The binder covers a face of an ABM domain-containing protein from unclassified Chloroflexota where β-strands meet helices. Aliphatic and aromatic side chains form a largely hydrophobic patch there, interrupted by a tyrosine hydroxyl and a glutamate, with exposed backbone and charged residues nearby.

Target sequence: MIVVAAKLKAVEGKGDELEKEFRKLAPKVLKDPGAIIYVVHRKVDAPNEFLVYEKYESGEALKFHGSTEHFREFSKAIATLLDGRPEVGIYNELT

Starting nanobody (VHH): QVQLVESGGGLVQAGASLRLSCAASGSIDSSDILSMGWYRQAPGKQRELVAAIYSLYGGINYADSVKGRFTISRDRAKNMVYLQMNSLKPEDTAVYYCNFLLLGTDYAESSWGQGTQVTVSS

Backbone model:
């Protein structure tokens, strides 16, 4: 299985708006074929910082997710909310 | 199999700039590229991330030591990645490797270039 870990930072004062966009997106992602986990976390000591943990059955499932209209719309909606570019990690699940 | 070729390395004085380029050859589907990036290895040290640009979230990772000085960019149509290195320091001396992270059926796998030497004299 393929895991995506992403760290996003909201512009000061935009953390709640970024959270709202994630709350709209996450249920839609979980309907994508082969999307197993999509969980969004807000950092306790830095409330503008978010961690997304994602798991996909296969490379095809990850490609499908990245090509969806709801992910494209989300990406557009958050573009003005982000402080810099997100940090992304891709992992192969071992266990 | 993807072959990666770096260029743009060289010997420069501290404070100078260099621009690295990496071109992918062979058969590659751009939709299989999860990330393009640069790693470096100095003598006696482990290979470390310098910068990577991701297809998801518009994500970019930088090492803390290069933030504000280095800029990664890409040309998706040509499967090329670039590293603009400004305000170079002797500590930036290393072999710089291009890396593409490629999506397989059940795995993500790295493809690596042969490396290009960057030497920064004081």
């Amino acid at each position: 299985m393929i895991v995506v870990a992403a760290k996003l930072k909201a512009v000061e004062g935009k953390g709640d708006e970024l959270e709202k966009e994630f709350r709209k997106l996450a249920p839609k992602v979980l309907k994508d074929p082969g999307a197993i986990i999509y969980v969004v976390h807000r950092k306790v000591d830095a409330p503008n910082e978010f961690l997304v943990y994602e798991k996909y059955e296969s490379g095809e499932a990850l490609k499908f997710h990245g090509s969806t209209e709801h992910f494209r719309e989300f990406s557009k909606a958050i573009a003005t909310l982000l402080d810099g570019r997100p940090e992304v990690g891709i992992y192969n699940e071992l266990t | 199999q993807v072959q990666l070729v770096e260029s743009g390395g060289g010997l420069v004085q501290a404070g100078a700039s260099l621009r690295l380029s990496c071109a992918a050859s062979g058969s590659i589907d751009s939709s299989d590229i999860l990330s393009m990036g640069w790693y470096r290895q100095a003598p006696g040290k482990q290979r470390e991330l310098v910068a990577a640009i991701y297809s998801l979230y518009g994500g970019i990772n930088y090492a803390d030591s290069v933030k504000g000085r280095f800029t990664i960019s890409r040309d998706r149509a040509k499967n090329m990645v670039y590293l603009q290195m400004n305000s170079l320091k002797p500590e930036d001396t290393a072999v710089y490797y291009c890396n593409f992270l490629l999506l397989g059926t059940d795995y993500a796998e790295s493809s690596w270039g042969q490396g290009t030497q960057v030497t920064v004299s004081s």

Residues are numbered sequentially along each chain, not by an antibody scheme. All structures and outcomes here are computed predictions, and none has been checked by experiment.

In the starting design, CDR2 places Tyr57 in the hydrophobic patch, while binder Tyr54, Gly58, Ile60 and Asn61 hydrogen-bond along the target stretch from Arg85 to Val88. CDR3 spans the target helix carrying Gly59, Leu62 and Lys63 and the strand carrying Ile90 and Asn92. From CDR1, Asp32 forms a salt bridge with target Lys63. Each variant is made from and compared with the baseline, the best design so far.

## Variant 1: Y54F and G59Y

Together, the CDR2 edits Y54F and G59Y are predicted to diminish binding greatly. Binder Tyr54 hydrogen-bonds to the backbone of target Val88 and rests against Val88 and Ile90, whereas Phe54 only grazes Val88. The new Tyr59 presses on target Pro86 and Val88, which glycine hardly reaches. Meanwhile, binder Leu56 loses target Val4 and Phe71, and binder Tyr57 loses target Ala6. Added bulk may displace the loop, though this pair alone cannot assign blame. Neither edit is kept.

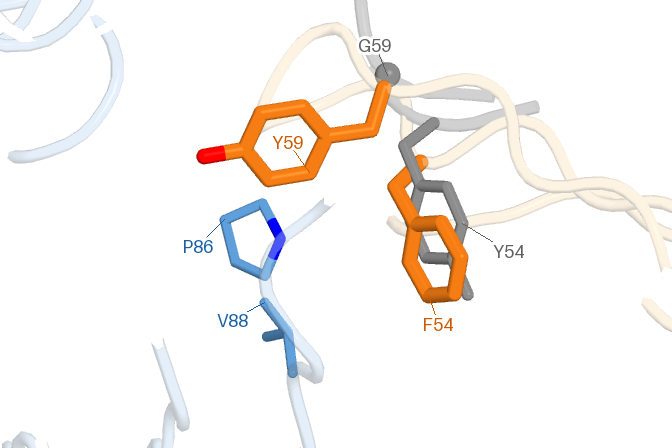
Y54F and G59Y near target Pro86 and Val88, with the old binder laid onto the new pose; old side chains are gray, new ones orange and target residues blue. Each close-up shows one of several predicted models, with close polar atoms joined by dashes; some don't hold up in repeat predictions, and the text doesn't count them.

## Variant 2: G58S

Predicted affinity rises with G58S in CDR2. Serine makes the same backbone hydrogen bond to target Arg85 as glycine, so the contacts do not explain the gain. One possibility is that the less flexible residue steadies the loop. The edit joins the baseline.

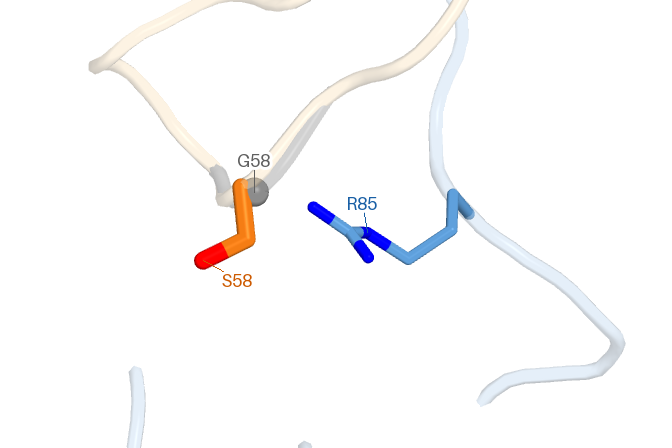
G58S beside target Arg85.

## Variant 3: G59Y

G59Y on its own is expected to hurt badly. The tyrosine leans on target Pro86 and binder Leu56 picks up target Lys63, but binder Tyr54, Leu56 and Tyr57 lose target Ile90, Val4 and Ala6, respectively. A large ring here appears to pry its CDR2 neighbors from their hydrophobic partners. Glycine stays.

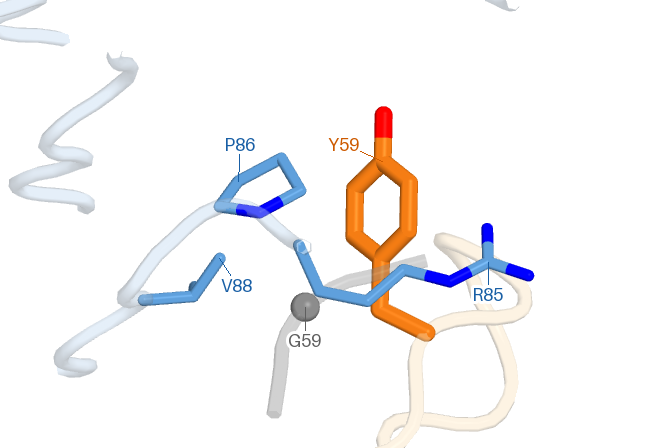
G59Y with target Arg85, Pro86 and Val88.

## Variant 4: L56Y and Y57R

The CDR2 pair L56Y and Y57R is far inferior by the score and is dropped. In the baseline, Leu56 touches target Val4. Binder Tyr57 nestles among target Ala6, Glu54, Phe71, Phe74, Pro86 and Val88, hydrogen-bonding to Tyr38 and Glu54. The variant cannot be placed reliably, so its contacts are unknown. Arginine may suit this mostly nonpolar pocket poorly despite the glutamate, and a larger residue at 56 could add crowding.

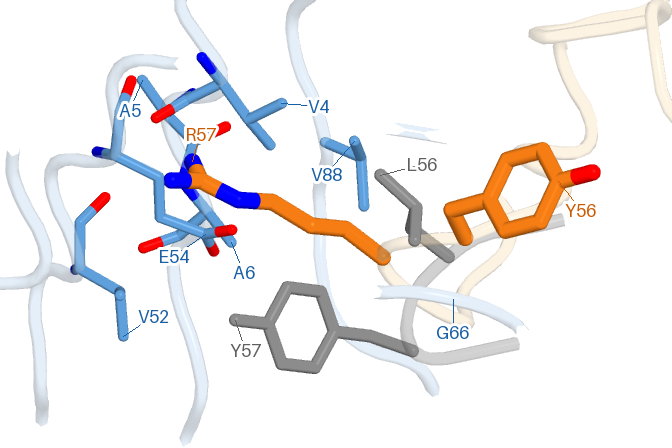
L56Y and Y57R laid onto the earlier design's pose, near target Val4, Ala6, Glu54 and Val88.

## Variant 5: L56Q and A108G

With L56Q in CDR2 and A108G in CDR3, predicted affinity falls. Gln56 retains contact with target Val4 and adds hydrogen bonds to target Glu54 and His65, while binder Ser31 gains one to target Lys63. In CDR3, however, Gly108 gives up alanine's backbone hydrogen bond to target Asn92, and Thr105 loses its backbone bond to target Gly59. The new polar contacts may not repay these losses or the cost of taking glutamine out of water. The two effects cannot be separated, and the baseline stands.

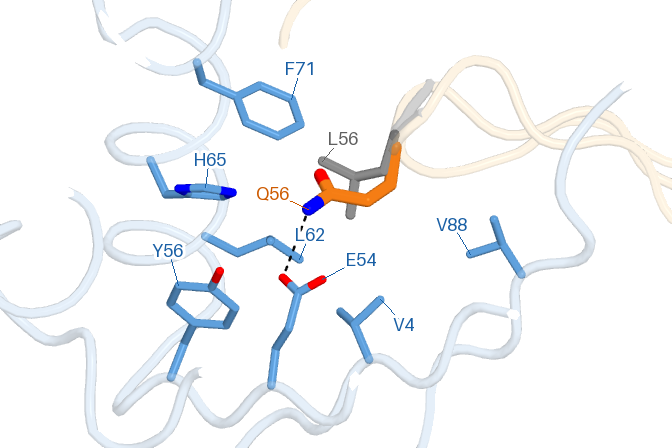
L56Q among target residues including Val4, Glu54, Leu62 and His65.

## Variant 6: Y57I

Y57I is predicted to diminish binding sharply. Of the tyrosine's many target partners, isoleucine reaches only Val88, and binder Ser58 also loses its bond to target Arg85. New contacts from binder Ser31 to target Lys63 and from binder Leu56 to target Leu62 do not compensate. A short, branched side chain seems unable to fill the pocket or satisfy its polar groups, so Tyr57 remains.

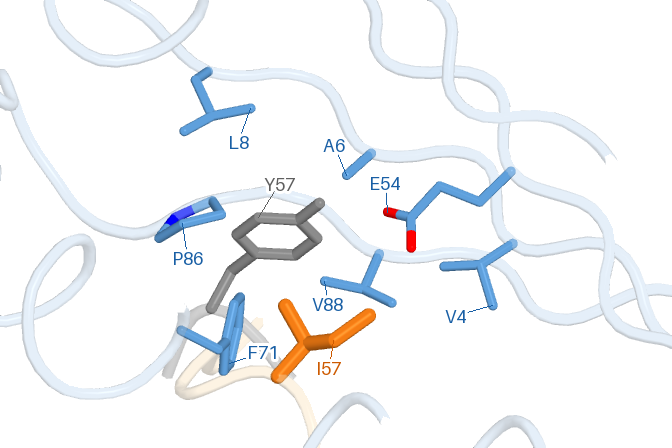
Y57I with target Ala6, Glu54, Phe71, Pro86 and Val88.

## Variant 7: N61D

Predicted affinity falls steeply with the CDR2 edit N61D. Asparagine lies against target Glu87 and hydrogen-bonds to the backbone of target Val88. Aspartate has nearly the same shape, but it lacks the amide donor and brings a negative charge close to Glu87. Repulsion and the missing bond are the likely causes, and the edit is discarded.

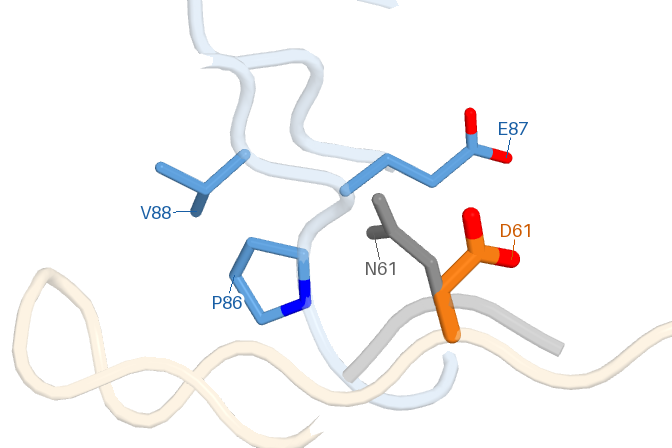
N61D next to target Pro86, Glu87 and Val88.

## Variant 8: Y54V and Y107L

Combining Y54V in CDR2 with Y107L in CDR3 leaves predicted binding about level. Val54 still touches target Val88 but gives up the hydrogen bond and the contact with target Ile90. Leu107 rests on target Asn92 as tyrosine does. Elsewhere, binder Leu56 gains target Leu62, and target Glu87 trades its packing with binder Asn61 for a salt bridge with binder Lys67. Neither tyrosine looks essential, although gains and losses may cancel. The baseline is unchanged.

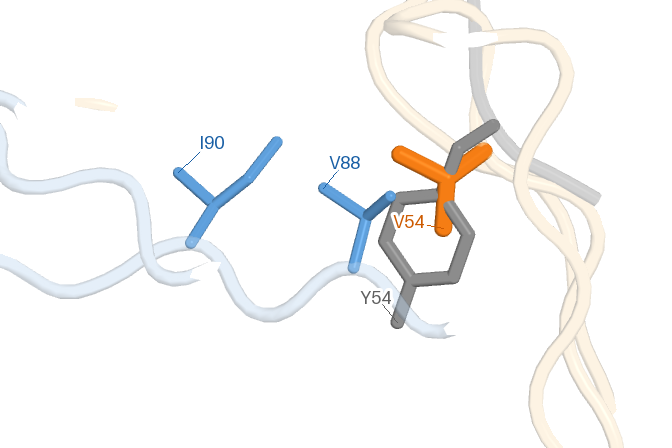
Y54V beside target Val88 and Ile90.

## Variant 9: Y57F

Y57F is expected to hurt severely. The ring still sits among target Ala6, Phe71, Pro86 and Val88 and now meets Leu8, but the hydrogen bonds to target Tyr38 and Glu54 disappear, as does packing with Glu54 and Phe74. A new backbone bond between binder Asp106 and target Met1 does not rescue it. Since the edit removes only a hydroxyl, that group seems critical, probably as a partner for polar atoms that the ring shields from water. Tyrosine is retained.

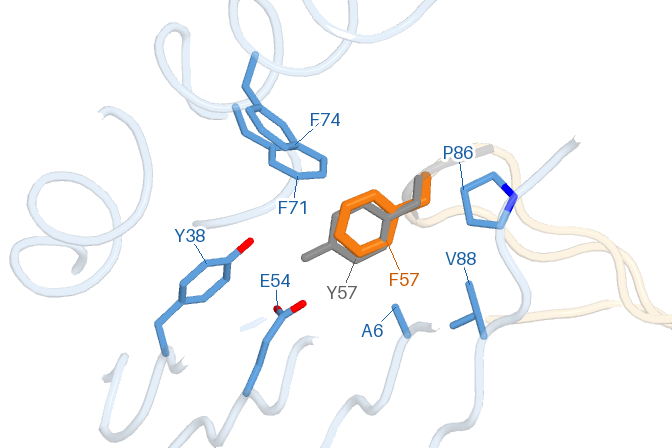
Y57F amid target residues including Tyr38, Glu54, Phe71 and Phe74.

## Variant 10: Y57K and Y107F

A variant carrying Y57K and Y107F is markedly inferior by the score and is set aside. Its modelled complex is too uncertain for contacts to be read. Lysine could in principle pair with target Glu54, but it offers neither the ring nor the hydroxyl of binder Tyr57. That loss is a likelier cause than the conservative CDR3 edit, though neither is isolated.

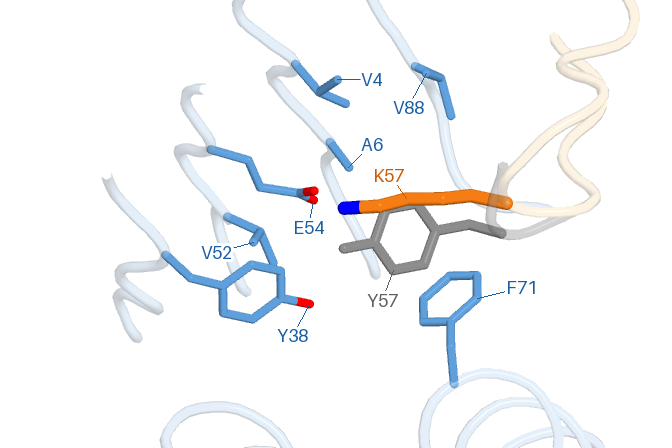
Y57K laid onto the earlier design's pose, with target Ala6, Tyr38, Glu54 and Phe71.

## Variant 11: L103Y

L103Y in CDR3 is predicted to boost binding. Like leucine, the tyrosine lies against target Gly59, Leu62 and Lys63, although it no longer reaches target Ile2. Binder Leu56 also gains contact with target Leu62. A flat ring may cover this helix better, since the target's glycine leaves room and its lysine offers a long aliphatic stem. Tyr103 is carried forward alongside Ser58.

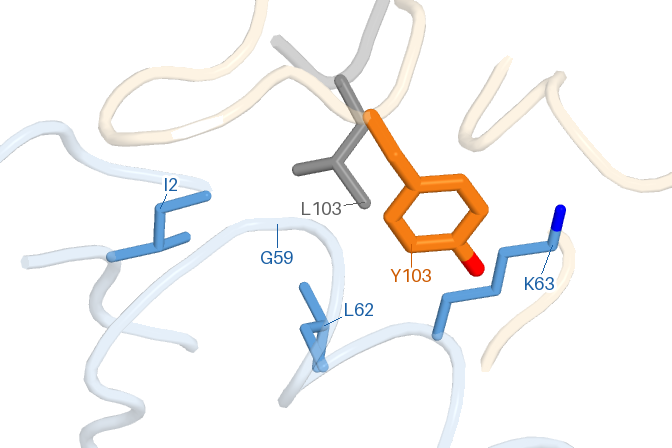
L103Y with target Ile2, Gly59, Leu62 and Lys63.

## Variant 12: I53D and G104N

Predicted affinity falls when I53D in CDR2 is paired with G104N in CDR3. Both original residues only brush the target. Asp53 now forms a salt bridge with target Arg85, and Asn104 makes backbone hydrogen bonds with target Gly59 and Glu60. In exchange, binder Thr105 and Ala108 lose their backbone bonds to target Gly59 and Asn92. CDR3 may settle less favorably, or replacing a hydrophobic residue may unsettle CDR2. Neither edit is adopted.

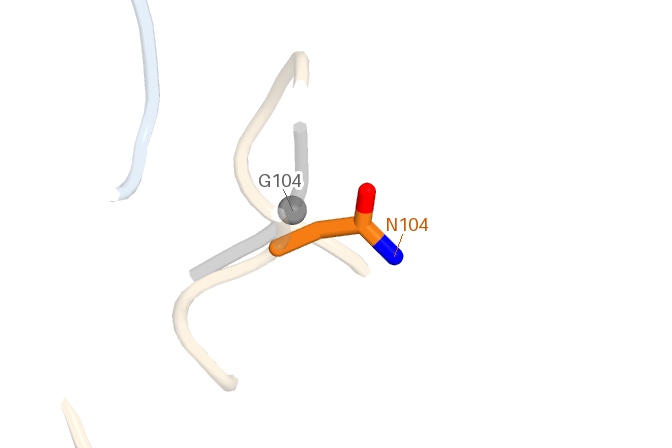
G104N, with no target residue near enough to be drawn.

## Variant 13: G59S

The CDR2 edit G59S is predicted to diminish binding by a wide margin. Serine packs against target Pro86 and Val88 and hydrogen-bonds to their backbone, where glycine scarcely makes contact, so the contacts do not account for the drop. Taken with G59Y, the result suggests that this position needs glycine's small size or backbone freedom. The baseline keeps Gly59.

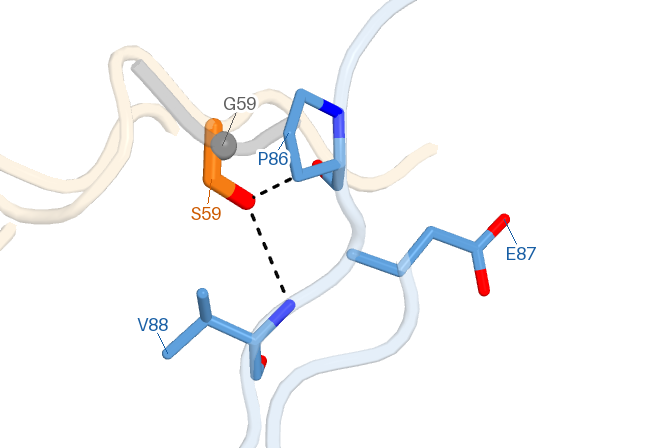
G59S alongside target Pro86, Glu87 and Val88.

## Variant 14: Y57F and Y107D

Y57F with Y107D is expected to hurt greatly, and neither is kept. No dependable binding arrangement emerges. The variant lacks the hydroxyl that bonds to target Tyr38 and Glu54, a loss already very costly alone. Any effect of putting an acid at binder position 107, by target Asn92, is therefore obscured.

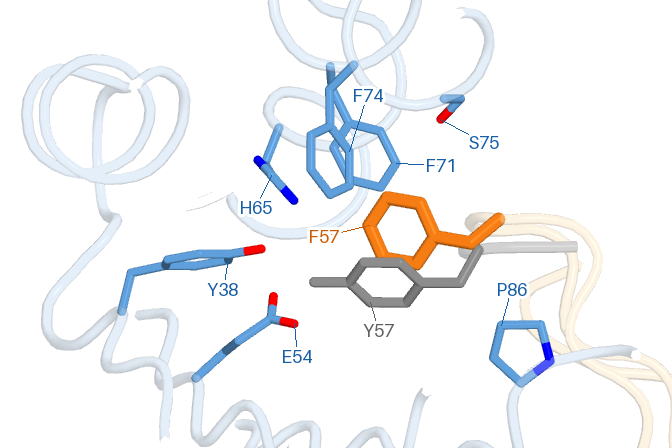
Y57F laid onto the earlier design's pose, near target Tyr38, Glu54, Phe71 and Phe74.

## Variant 15: Y54F and Y107K

The combination of Y54F and Y107K is superior by the score. Phe54 stays against target Val88 and Ile90 without tyrosine's hydrogen bond, Lys107 preserves the contact with target Asn92, and binder Thr105 loses its backbone bond to target Gly59. These changes offer no clear reason for the gain, and neither edit can take sole credit. They do suggest that the hydroxyl at 54 is dispensable and that G59Y drives the loss in the first variant. Both edits enter the baseline.

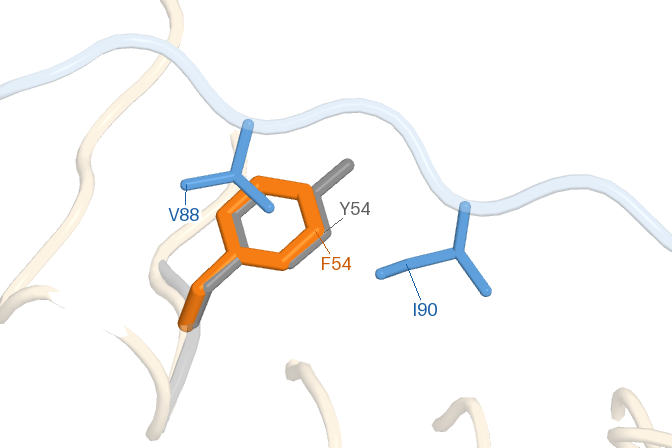
Y54F beside target Val88 and Ile90.

## Variant 16: K107H

K107H in CDR3 makes little difference to predicted affinity. Histidine sits against target Asn92 as lysine does, while binder Thr105 loses contact with target Glu60. The Asn92 contact seems to demand no particular side chain, nor a full positive charge. Lys107 stays.

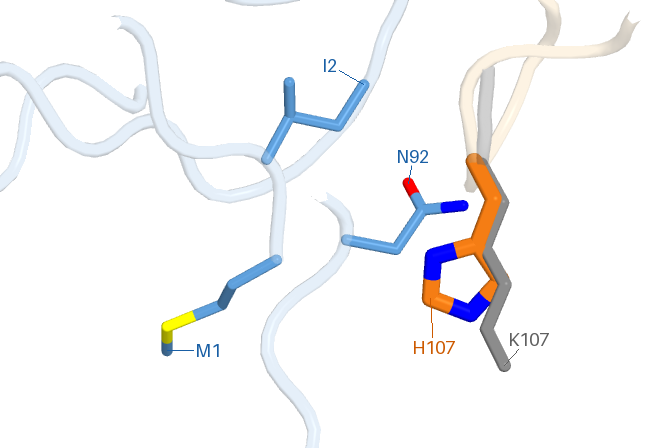
K107H near target Met1, Ile2 and Asn92.

## The resulting design

The best design overall carries Y54F, G58S, L103Y and Y107K. It is far superior to the start by the score, and its interface is modelled with confidence.

Final sequence: QVQLVESGGGLVQAGASLRLSCAASGSIDSSDILSMGWYRQAPGKQRELVAAIFSLYSGINYADSVKGRFTISRDRAKNMVYLQMNSLKPEDTAVYYCNFLLYGTDKAESSWGQGTQVTVSS

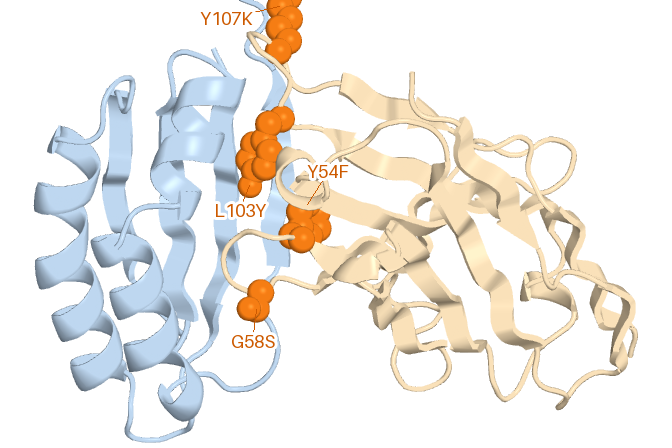
The whole final complex, with the target pale blue, the binder pale orange and the side chains that differ from the start as orange spheres.

## What this target wants

Above all, the predictions favor tyrosine at binder position 57, with its ring in the hydrophobic pocket and its hydroxyl bonded to target Tyr38 and Glu54. Every variant that replaces it fares far worse. Along the target stretch from Arg85 to Val88, they favor serine at binder position 58, glycine at 59 and the neutral amide of asparagine at 61. Hydrophobic side chains suit binder positions 54 and 56, and tyrosine is preferred to leucine at 103, against the helix. Binder position 107 appears to accept aromatic, aliphatic or basic residues.

The predictions argue against adding a side chain at binder position 59 or placing an acid at 61, beside target Glu87. They also caution against chasing new polar contacts at the expense of CDR3's backbone hydrogen bond from Ala108 to target Asn92: both variants that make this trade fare worse, though each carries two edits.